The target is a ComGF family competence protein from Sharpea porci: MKIPKVQLDSDVSVGVKQLSDYLMTGVVESHNVELVYKDRENQEFRVFLNDHRLVKTPGYETLIMNIDEISFFEENDFLFIRIKRGHREFEYLIGDLYEKNSREIEEEHEEEIP

The starting binder is a nanobody (VHH): QVQLAETGGGLVQPGGARTLSCAASESLSRINAMGWYRQAPGKPRELVAEIINVGRTFYGDSLKGRFTISRDNAANTVNLQMNNLAPEDTALYYCNAAVLDEDGVNQYWGQGTQVTVSS

Structure prediction before any mutation:
Amino acid sequence: MKIPKVQLDSDVSVGVKQLSDYLMTGVVESHNVELVYKDRENQEFRVFLNDHRLVKTPGYETLIMNIDEISFFEENDFLFIRIKRGHREFEYLIGDLYEKNSREIEEEHEEEIP
Amino acid sequence: QVQLAETGGGLVQPGGARTLSCAASESLSRINAMGWYRQAPGKPRELVAEIINVGRTFYGDSLKGRFTISRDNAANTVNLQMNNLAPEDTALYYCNAAVLDEDGVNQYWGQGTQVTVSS
């Protein structure tokens, strides 16, 4: 018996949710070419596209399969991921950078005081 | 099922060097990532190094640039060159492989090889 294939992009939202959960308990360091964050134990992780997969390394955790492009971007202190699969595009909120951005402003002020 | 065999452990003097090797039972071309982890008594297992299928490498923060991971496809091994070893590097070193199959990414571990740096 062959079960009909249901074409849902729910795997994308599930993988994004997992990424968002990791970022909730970590500290985002940068998001230029790839997303870099540190977890509670200060271990650095990188999230990027590899062989049409969104992966988290070290450990090589595949978050989403069968995607063509990704980009990370910041808007109003919120971090987003844009994902392209074929002709479809997805955009998800994955984090809040308000505290990080506020801390960087404070550090620039401190460096100006010598 | 991927089987991993570590070699190259043993006793080394402080400041010395050592190369660990991990042989895989499957071709490295079918393995998405291979790496080394270590565990000292009473401490959690920590990343030492990882190399992924396109050749990109990642290292644990505590290594201070002393270790280098490389892949030898002809020998079907992943090697860890360790330089300027110190007593703090004493640990059981494990090889790890990540392989993507239909169920997702599966992790495989070797039995480990002991590296002991005398103080």
């Amino acid at each position: 018996m062959k079960i009909p294939k249901v074409q849902l992009d729910s795997d994308v939202s599930v993988g994004v949710k997992q990424l968002s959960d990791y970022l909730m308990t970590g500290v985002v360091e940068s998001h230029n070419v790839e997303l870099v964050y540190k977890d509670r134990e200060n271990q650095e992780f990188r999230v990027f596209l590899n062989d049409h997969r969104l992966v988290k390394t070290p450990g090589y955790e595949t978050l989403i399969m069968n995607i063509d492009e990704i980009s990370f971007f910041e808007e109003n202190d919120f971090l987003f991921i844009r994902i392209k699969r074929g002709h479809r595009e997805f955009e998800y909120l994955i984090g809040d950078l308000y505290e990080k951005n506020s801390r960087e402003i404070e550090e620039e002020h401190e460096e100006e005081i010598p | 099922q991927v089987q991993l065999a570590e070699t190259g452990g043993g006793l080394v003097q402080p400041g010395g060097a050592r190369t660990l090797s991990c042989a895989a039972s499957e071709s490295l071309s079918r393995i998405n990532a291979m790496g080394w982890y270590r565990q000292a008594p009473g401490k959690p297992r920590e990343l030492v190094a990882e190399i992924i299928n396109v050749g990109r490498t990642f290292y644990g923060d505590s290594l201070k640039g002393r270790f280098t991971i490389s892949r030898d496809n002809a020998a079907n091994t992943v090697n860890l060159q360790m330089n300027n070893l110190a007593p703090e590097d004493t640990a059981l070193y494990y090889c790890n492989a990540a392989v993507l199959d239909e169920d997702g990414v599966n992790q495989y571990w070797g039995q480990g090889t002991q590296v002991t740096v005398s103080s």

The site spans target strands bearing Arg46, Phe48, Arg53, Thr57 and Tyr60, and loops bearing Glu34, Pro58 and Gly59. The binder meets it mainly through its CDR loops, with Asn32, Ala33, Ile52 and Ala98 gathered on the target's Tyr60. Numbering is sequential along each chain, not by an antibody scheme. All structures and outcomes are computed, and none is confirmed by experiment. Each trial swaps binder residues in the baseline, the best design so far.

## Trial 1: positions 52 and 56

Swapping Ile52 to Leu and Arg56 to Tyr in CDR2 lowers predicted affinity. In the baseline, Ile52 rests on the target's Phe48 and Tyr60, and Arg56 forms a salt bridge with its Glu34. The variant cannot be placed reliably, so the cause is unclear.

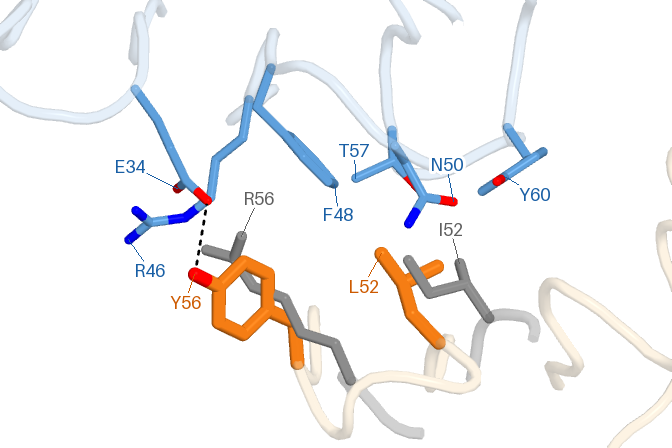
Ile52 to Leu and Arg56 to Tyr near target Glu34, Phe48 and Tyr60, with old side chains gray, new ones orange and target residues blue. The close-ups each come from a single predicted structure, whose polar contacts are dashed; the description keeps to bonds found in a majority of the models.

## Trial 2: positions 100, 101 and 103

In CDR3, Leu100 to Ala, Asp101 to Asn and Asp103 to Glu are together predicted to be beneficial, and become the baseline. Ala100 still packs against the target's Arg53, Asn101 gains a backbone hydrogen bond to it, and Glu103 grazes target Met65. The loop may sit better, though no swap can be credited alone.

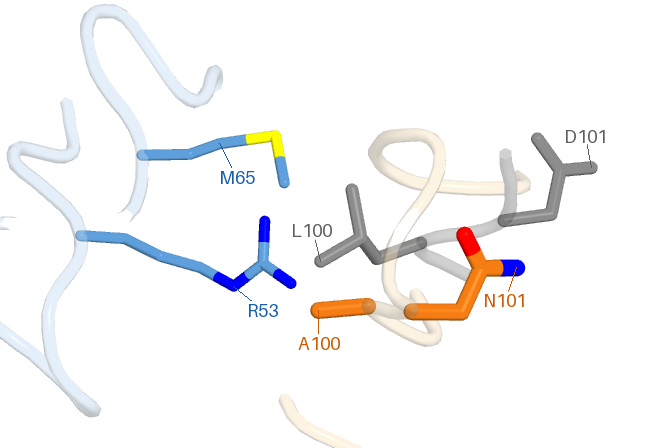
Leu100 to Ala and Asp101 to Asn, with target Arg53 and Met65.

## Trial 3: positions 58 and 105

Predicted affinity falls with Phe58 to Met in CDR2 and Val105 to Phe in CDR3. Met58 gives up the ring's contacts with target Phe48 and Thr57 while reaching Glu44. Phe105 spreads from target Tyr60 onto Arg53, Val55 and Thr62, but binder Ala100 leaves Arg53, suggesting that the bulk displaces neighbours.

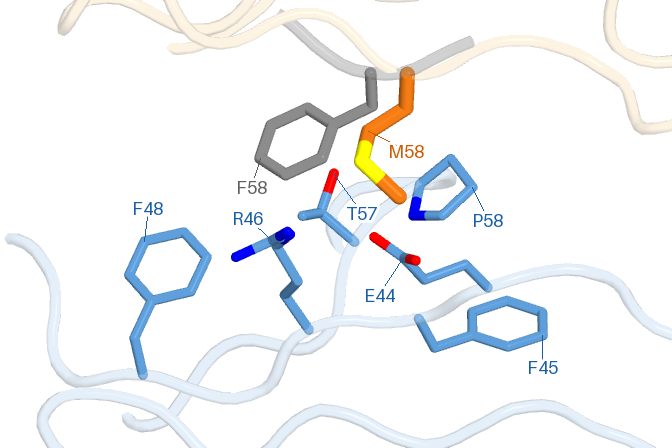
Phe58 to Met, with target Glu44, Arg46, Phe48, Thr57 and Pro58.

## Trial 4: positions 33, 102 and 104

Ala33 to Phe in CDR1, with Glu102 to Thr and Gly104 to Asn in CDR3, is predicted to be severely damaging. No dependable pose emerges. Ala33 lies against target Tyr60, while the other two only skim Arg53 and Met65, so crowding at position 33 is a plausible cause.

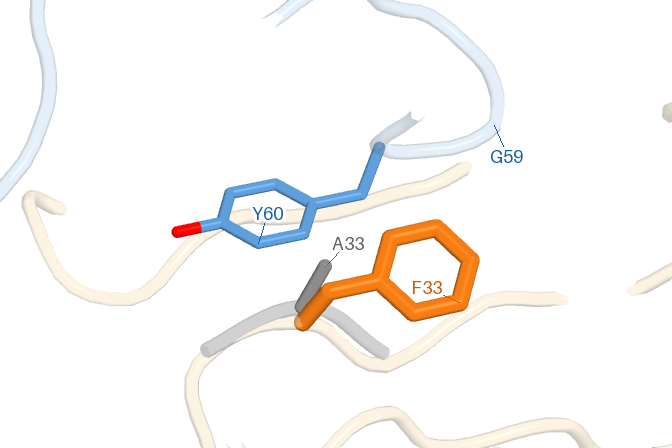
Ala33 to Phe, with target Gly59 and Tyr60.

## Trial 5: position 33

Ala33 to Asp alone makes predicted affinity far lower. The complex is again uncertain, but replacing a methyl group against target Tyr60 with a carboxylate probably forces a charge into a snug, poorly hydrated space.

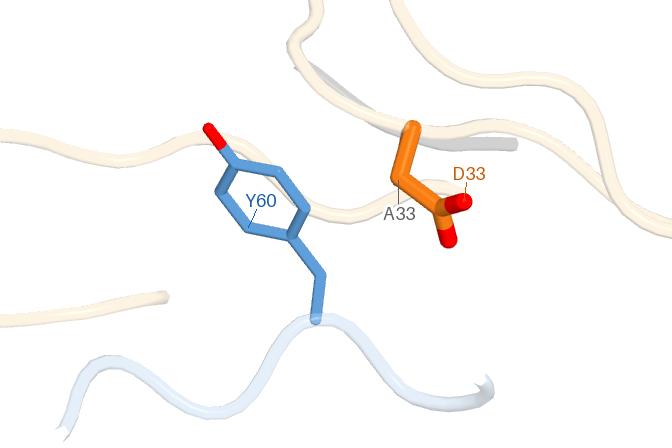
Ala33 to Asp, with target Tyr60.

## Trial 6: positions 58, 59 and 101

Phe58 to Leu, Tyr59 to Phe and Asn101 to Lys are predicted to be neutral, and the baseline stands. Leu58 keeps the target's Arg46, Thr57 and Pro58 but loses Phe48, which binder Arg56 picks up. Phe59 drops a faint contact with target Gln43. Lys101 retains the backbone bond to target Arg53 and adds one to Thr62, so gains and losses may cancel.

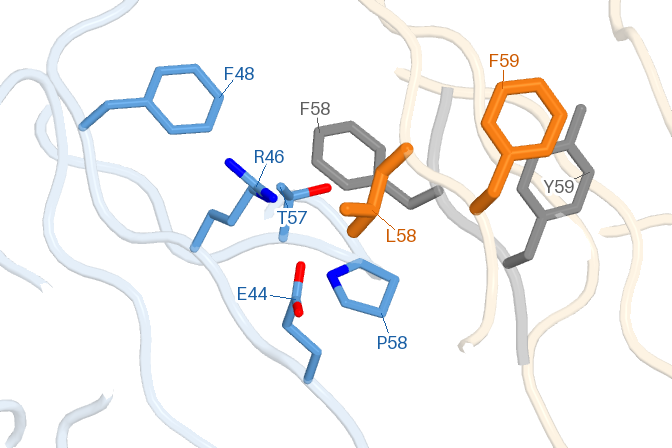
Phe58 to Leu and Tyr59 to Phe, with target Arg46, Phe48, Thr57 and Pro58.

## Trial 7: positions 33, 58 and 59

Ala33 to Ser, Phe58 to His and Tyr59 to Met are predicted to be strongly deleterious, leaving no trustworthy pose. Polar groups replace nonpolar ones against target Tyr60 and Phe48. Given trial 5, position 33 is suspect, although the other swaps may contribute.

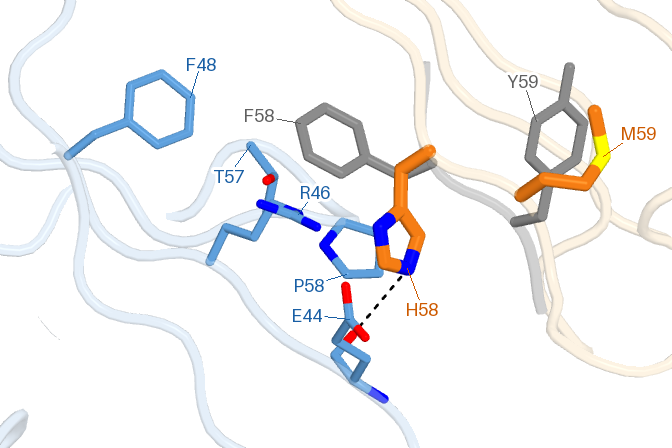
Phe58 to His and Tyr59 to Met, with target Arg46, Phe48, Thr57 and Pro58.

## Trial 8: positions 53 and 104

With Asn53 to His in CDR2 and Gly104 to Phe, predicted affinity is lower. Asn53's hydrogen bond to target Asp51 disappears, neither new ring finds a stable partner, and binder Val105 slips off target Tyr60. The added bulk seems to supply nothing in return.

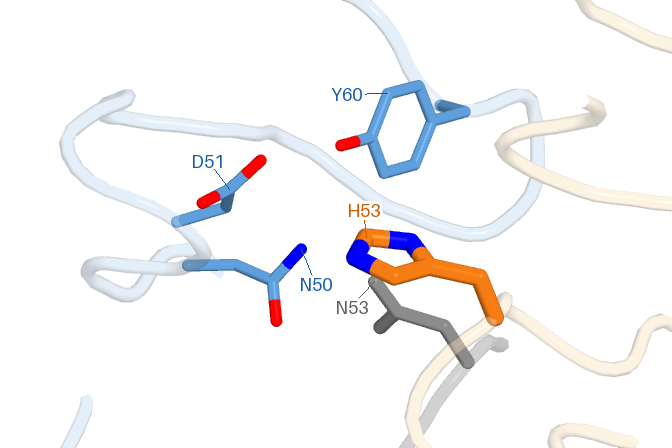
Asn53 to His, with target Asn50, Asp51 and Tyr60.

## Trial 9: positions 53 and 105

Pairing Asn53 to His with Val105 to Tyr is predicted to be damaging. Here His53 keeps the bond to target Asp51, and Tyr105 extends from target Tyr60 to Glu61. However, binder Asn32 loses its hydrogen bond to Tyr60, and binder Phe58 leaves target Arg46. Either swap could be responsible.

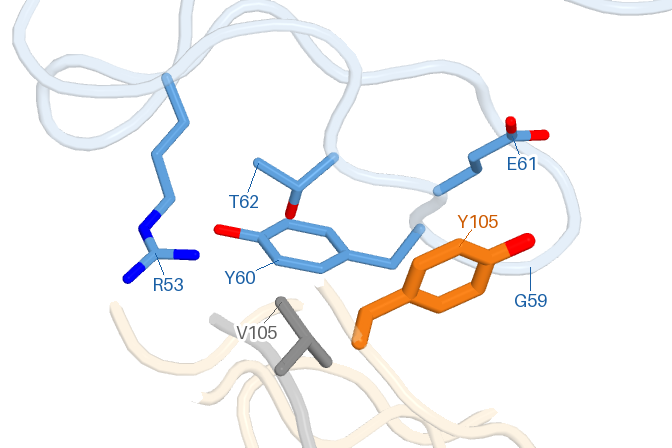
Val105 to Tyr, with target Tyr60, Glu61 and Thr62.

## Trial 10: position 104

Gly104 to Tyr is predicted to be tolerated, without gain, and is not kept. Glycine lightly touches the target's Arg53 and Met65, and the ring only brushes Met65. Since this position accepts an aromatic residue, His53 becomes the likelier cause in trial 8.

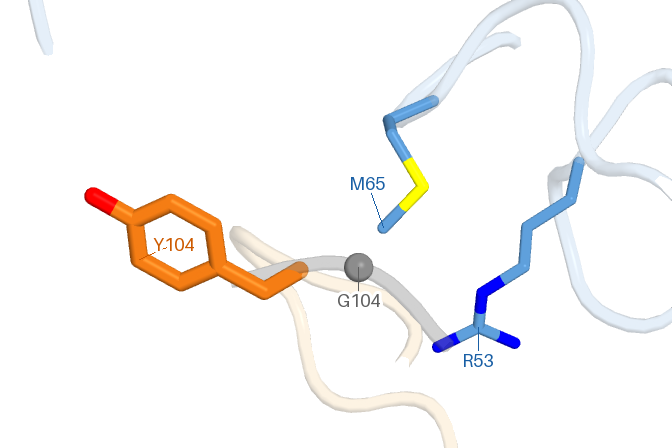
Gly104 to Tyr, with target Arg53 and Met65.

## Trial 11: positions 50 and 56

Predicted affinity drops sharply with Glu50 to Thr and Arg56 to Glu, and the binder has no reliable placement. Glu50 lies along target Pro58 and Gly59 and hydrogen-bonds to the Gly59 backbone, which threonine may be too short to reach. Glu56 would also turn the salt bridge with target Glu34 into repulsion.

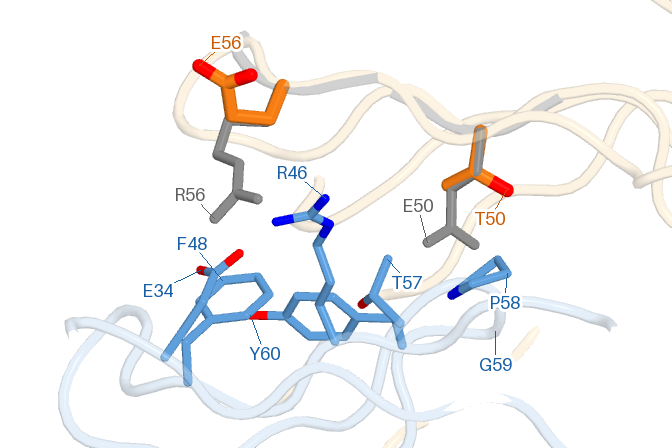
Glu50 to Thr and Arg56 to Glu, laid onto the baseline's pose, with target Glu34, Arg46, Pro58 and Gly59.

## Trial 12: position 105

Val105 to Thr is predicted to be advantageous and enters the baseline. Threonine preserves valine's shape and its packing on target Tyr60, while adding hydrogen bonds to the Thr62 side chain and the backbones of Tyr60 and Thr62. This spot appears to reward a compact polar group, which the rings of trials 3 and 9 do not offer.

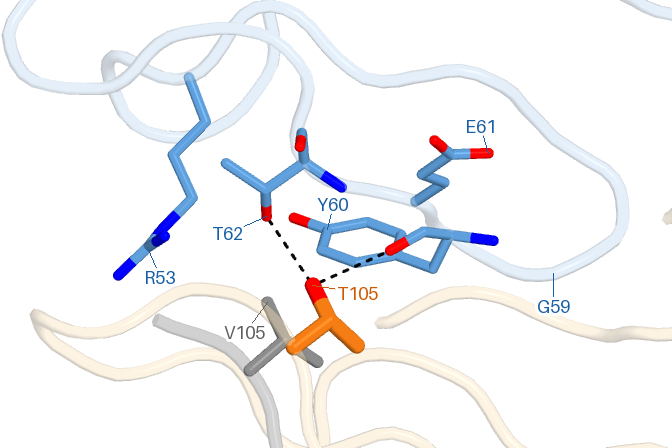
Val105 to Thr, with target Tyr60, Glu61 and Thr62.

## Trial 13: positions 52 and 102

Ile52 to Leu with Glu102 to Asp leaves predicted affinity about level, so neither is retained. Leu52 sits more loosely against target Phe48 and Tyr60, and Asp102 stays as peripheral as the glutamate. Leucine thus seems unlikely to explain trial 1 by itself.

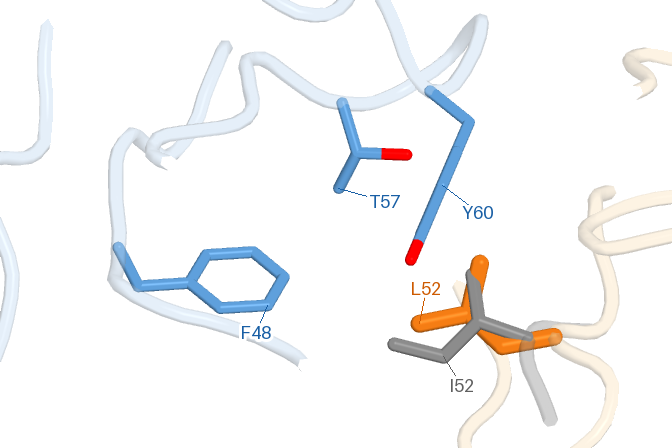
Ile52 to Leu, with target Phe48, Thr57 and Tyr60.

## Trial 14: positions 54 and 58

Predicted affinity is higher with Val54 to Ile and Phe58 to Ser, and both are carried forward. Ile54 edges toward target Phe48. Ser58 abandons the target's Arg46, Phe48 and Thr57 and touches Pro58. Meanwhile, binder Asn32 regains its bond to target Tyr60, Ile52 reaches target Thr57, and the binder's Tyr59 backbone bonds to target Gln43. Removing the ring may let CDR2 settle, though the swaps are not separated.

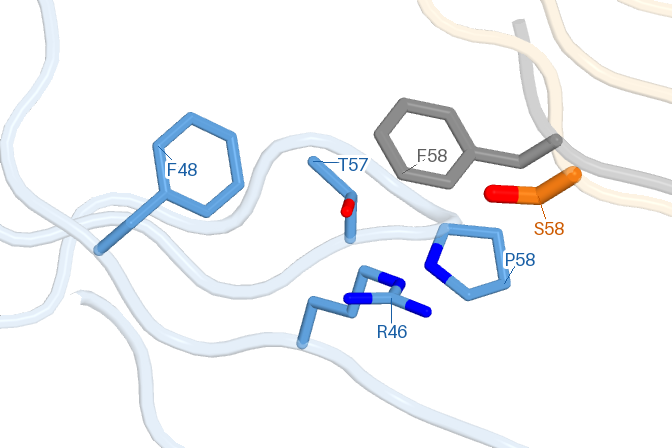
Phe58 to Ser, with target Arg46, Phe48, Thr57 and Pro58.

## Trial 15: positions 52, 53 and 56

Ile52 to Val, Asn53 to Ile and Arg56 to Tyr are predicted to be neutral, leaving the baseline unchanged. Tyr56 trades the salt bridge for a hydrogen bond to target Glu34 and packs on Glu34, Arg46 and Phe48. The shorter Val52 loses target Phe48, and Ile53 makes only a marginal contact, so these swaps may offset a gain.

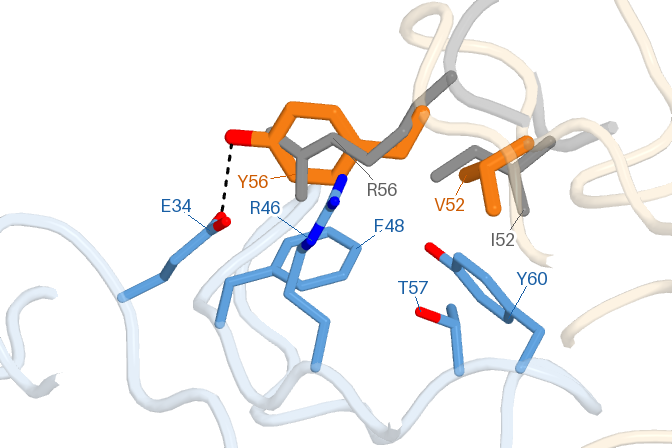
Arg56 to Tyr and Ile52 to Val, with target Glu34, Arg46, Phe48 and Tyr60.

## Trial 16: positions 52 and 56

Ile52 to Leu and Arg56 to Tyr are now predicted to be beneficial, and join the baseline. Leu52 narrows its packing to target Tyr60, Tyr56 makes the same contacts as in trial 15, and binder Ile54 settles on target Phe48. The same pair lowers predicted affinity in trial 1, where binder Phe58 covers target Arg46 and Phe48. Ser58 plausibly frees that surface for tyrosine, although other intervening swaps may matter.

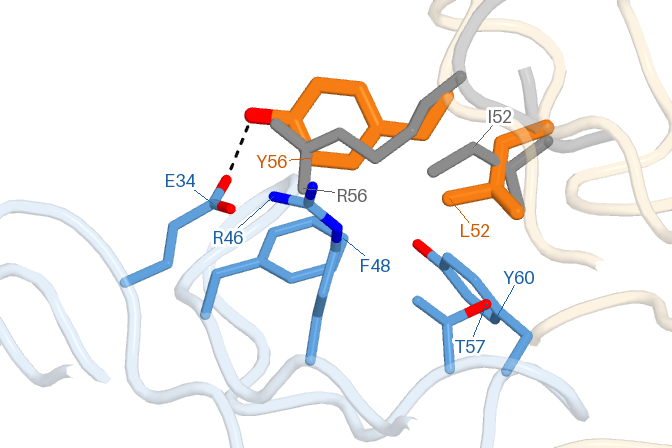
Arg56 to Tyr and Ile52 to Leu, with target Glu34, Arg46, Phe48 and Tyr60.

## What the target favors

The best design combines the swaps of trials 2, 12, 14 and 16, with a confidently modelled interface and far higher predicted affinity than the start: QVQLAETGGGLVQPGGARTLSCAASESLSRINAMGWYRQAPGKPRELVAEILNIGYTSYGDSLKGRFTISRDNAANTVNLQMNNLAPEDTALYYCNAAVANEEGTNQYWGQGTQVTVSS

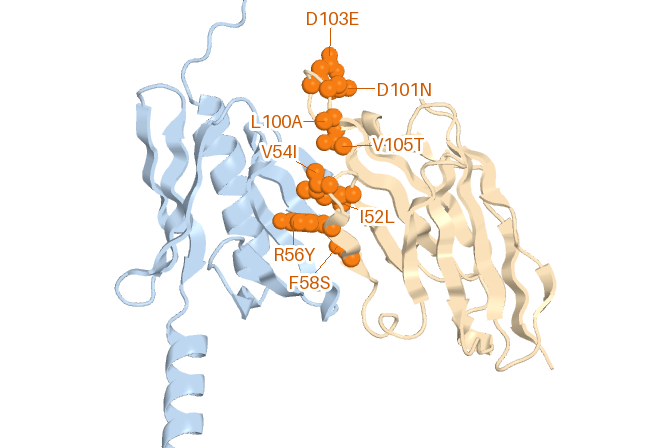
The final complex, with the target pale blue, the binder pale orange and side chains that differ from the start as orange spheres.

The predictions favor surrounding the target's Tyr60 with modestly sized binder residues: Asn32, an aliphatic residue at 52, and Thr105, which also hydrogen-bonds to target Thr62. On the target's Arg46 and Phe48 they favor a single aromatic ring, best placed as binder Tyr56 within reach of target Glu34, with Ile54 alongside and a small Ser58. Binder Glu50 holds the target's Thr57 to Gly59 stretch, while Ala100 and the CDR3 backbone engage target Arg53.

They argue for keeping binder Ala33, even though its direct contact with Tyr60 fades, and against an acid there in particular. Less certainly, because the swaps come in combination, they disfavor His53, aromatics at 105, rings at both 56 and 58, and shortening Glu50 while placing an acid opposite target Glu34.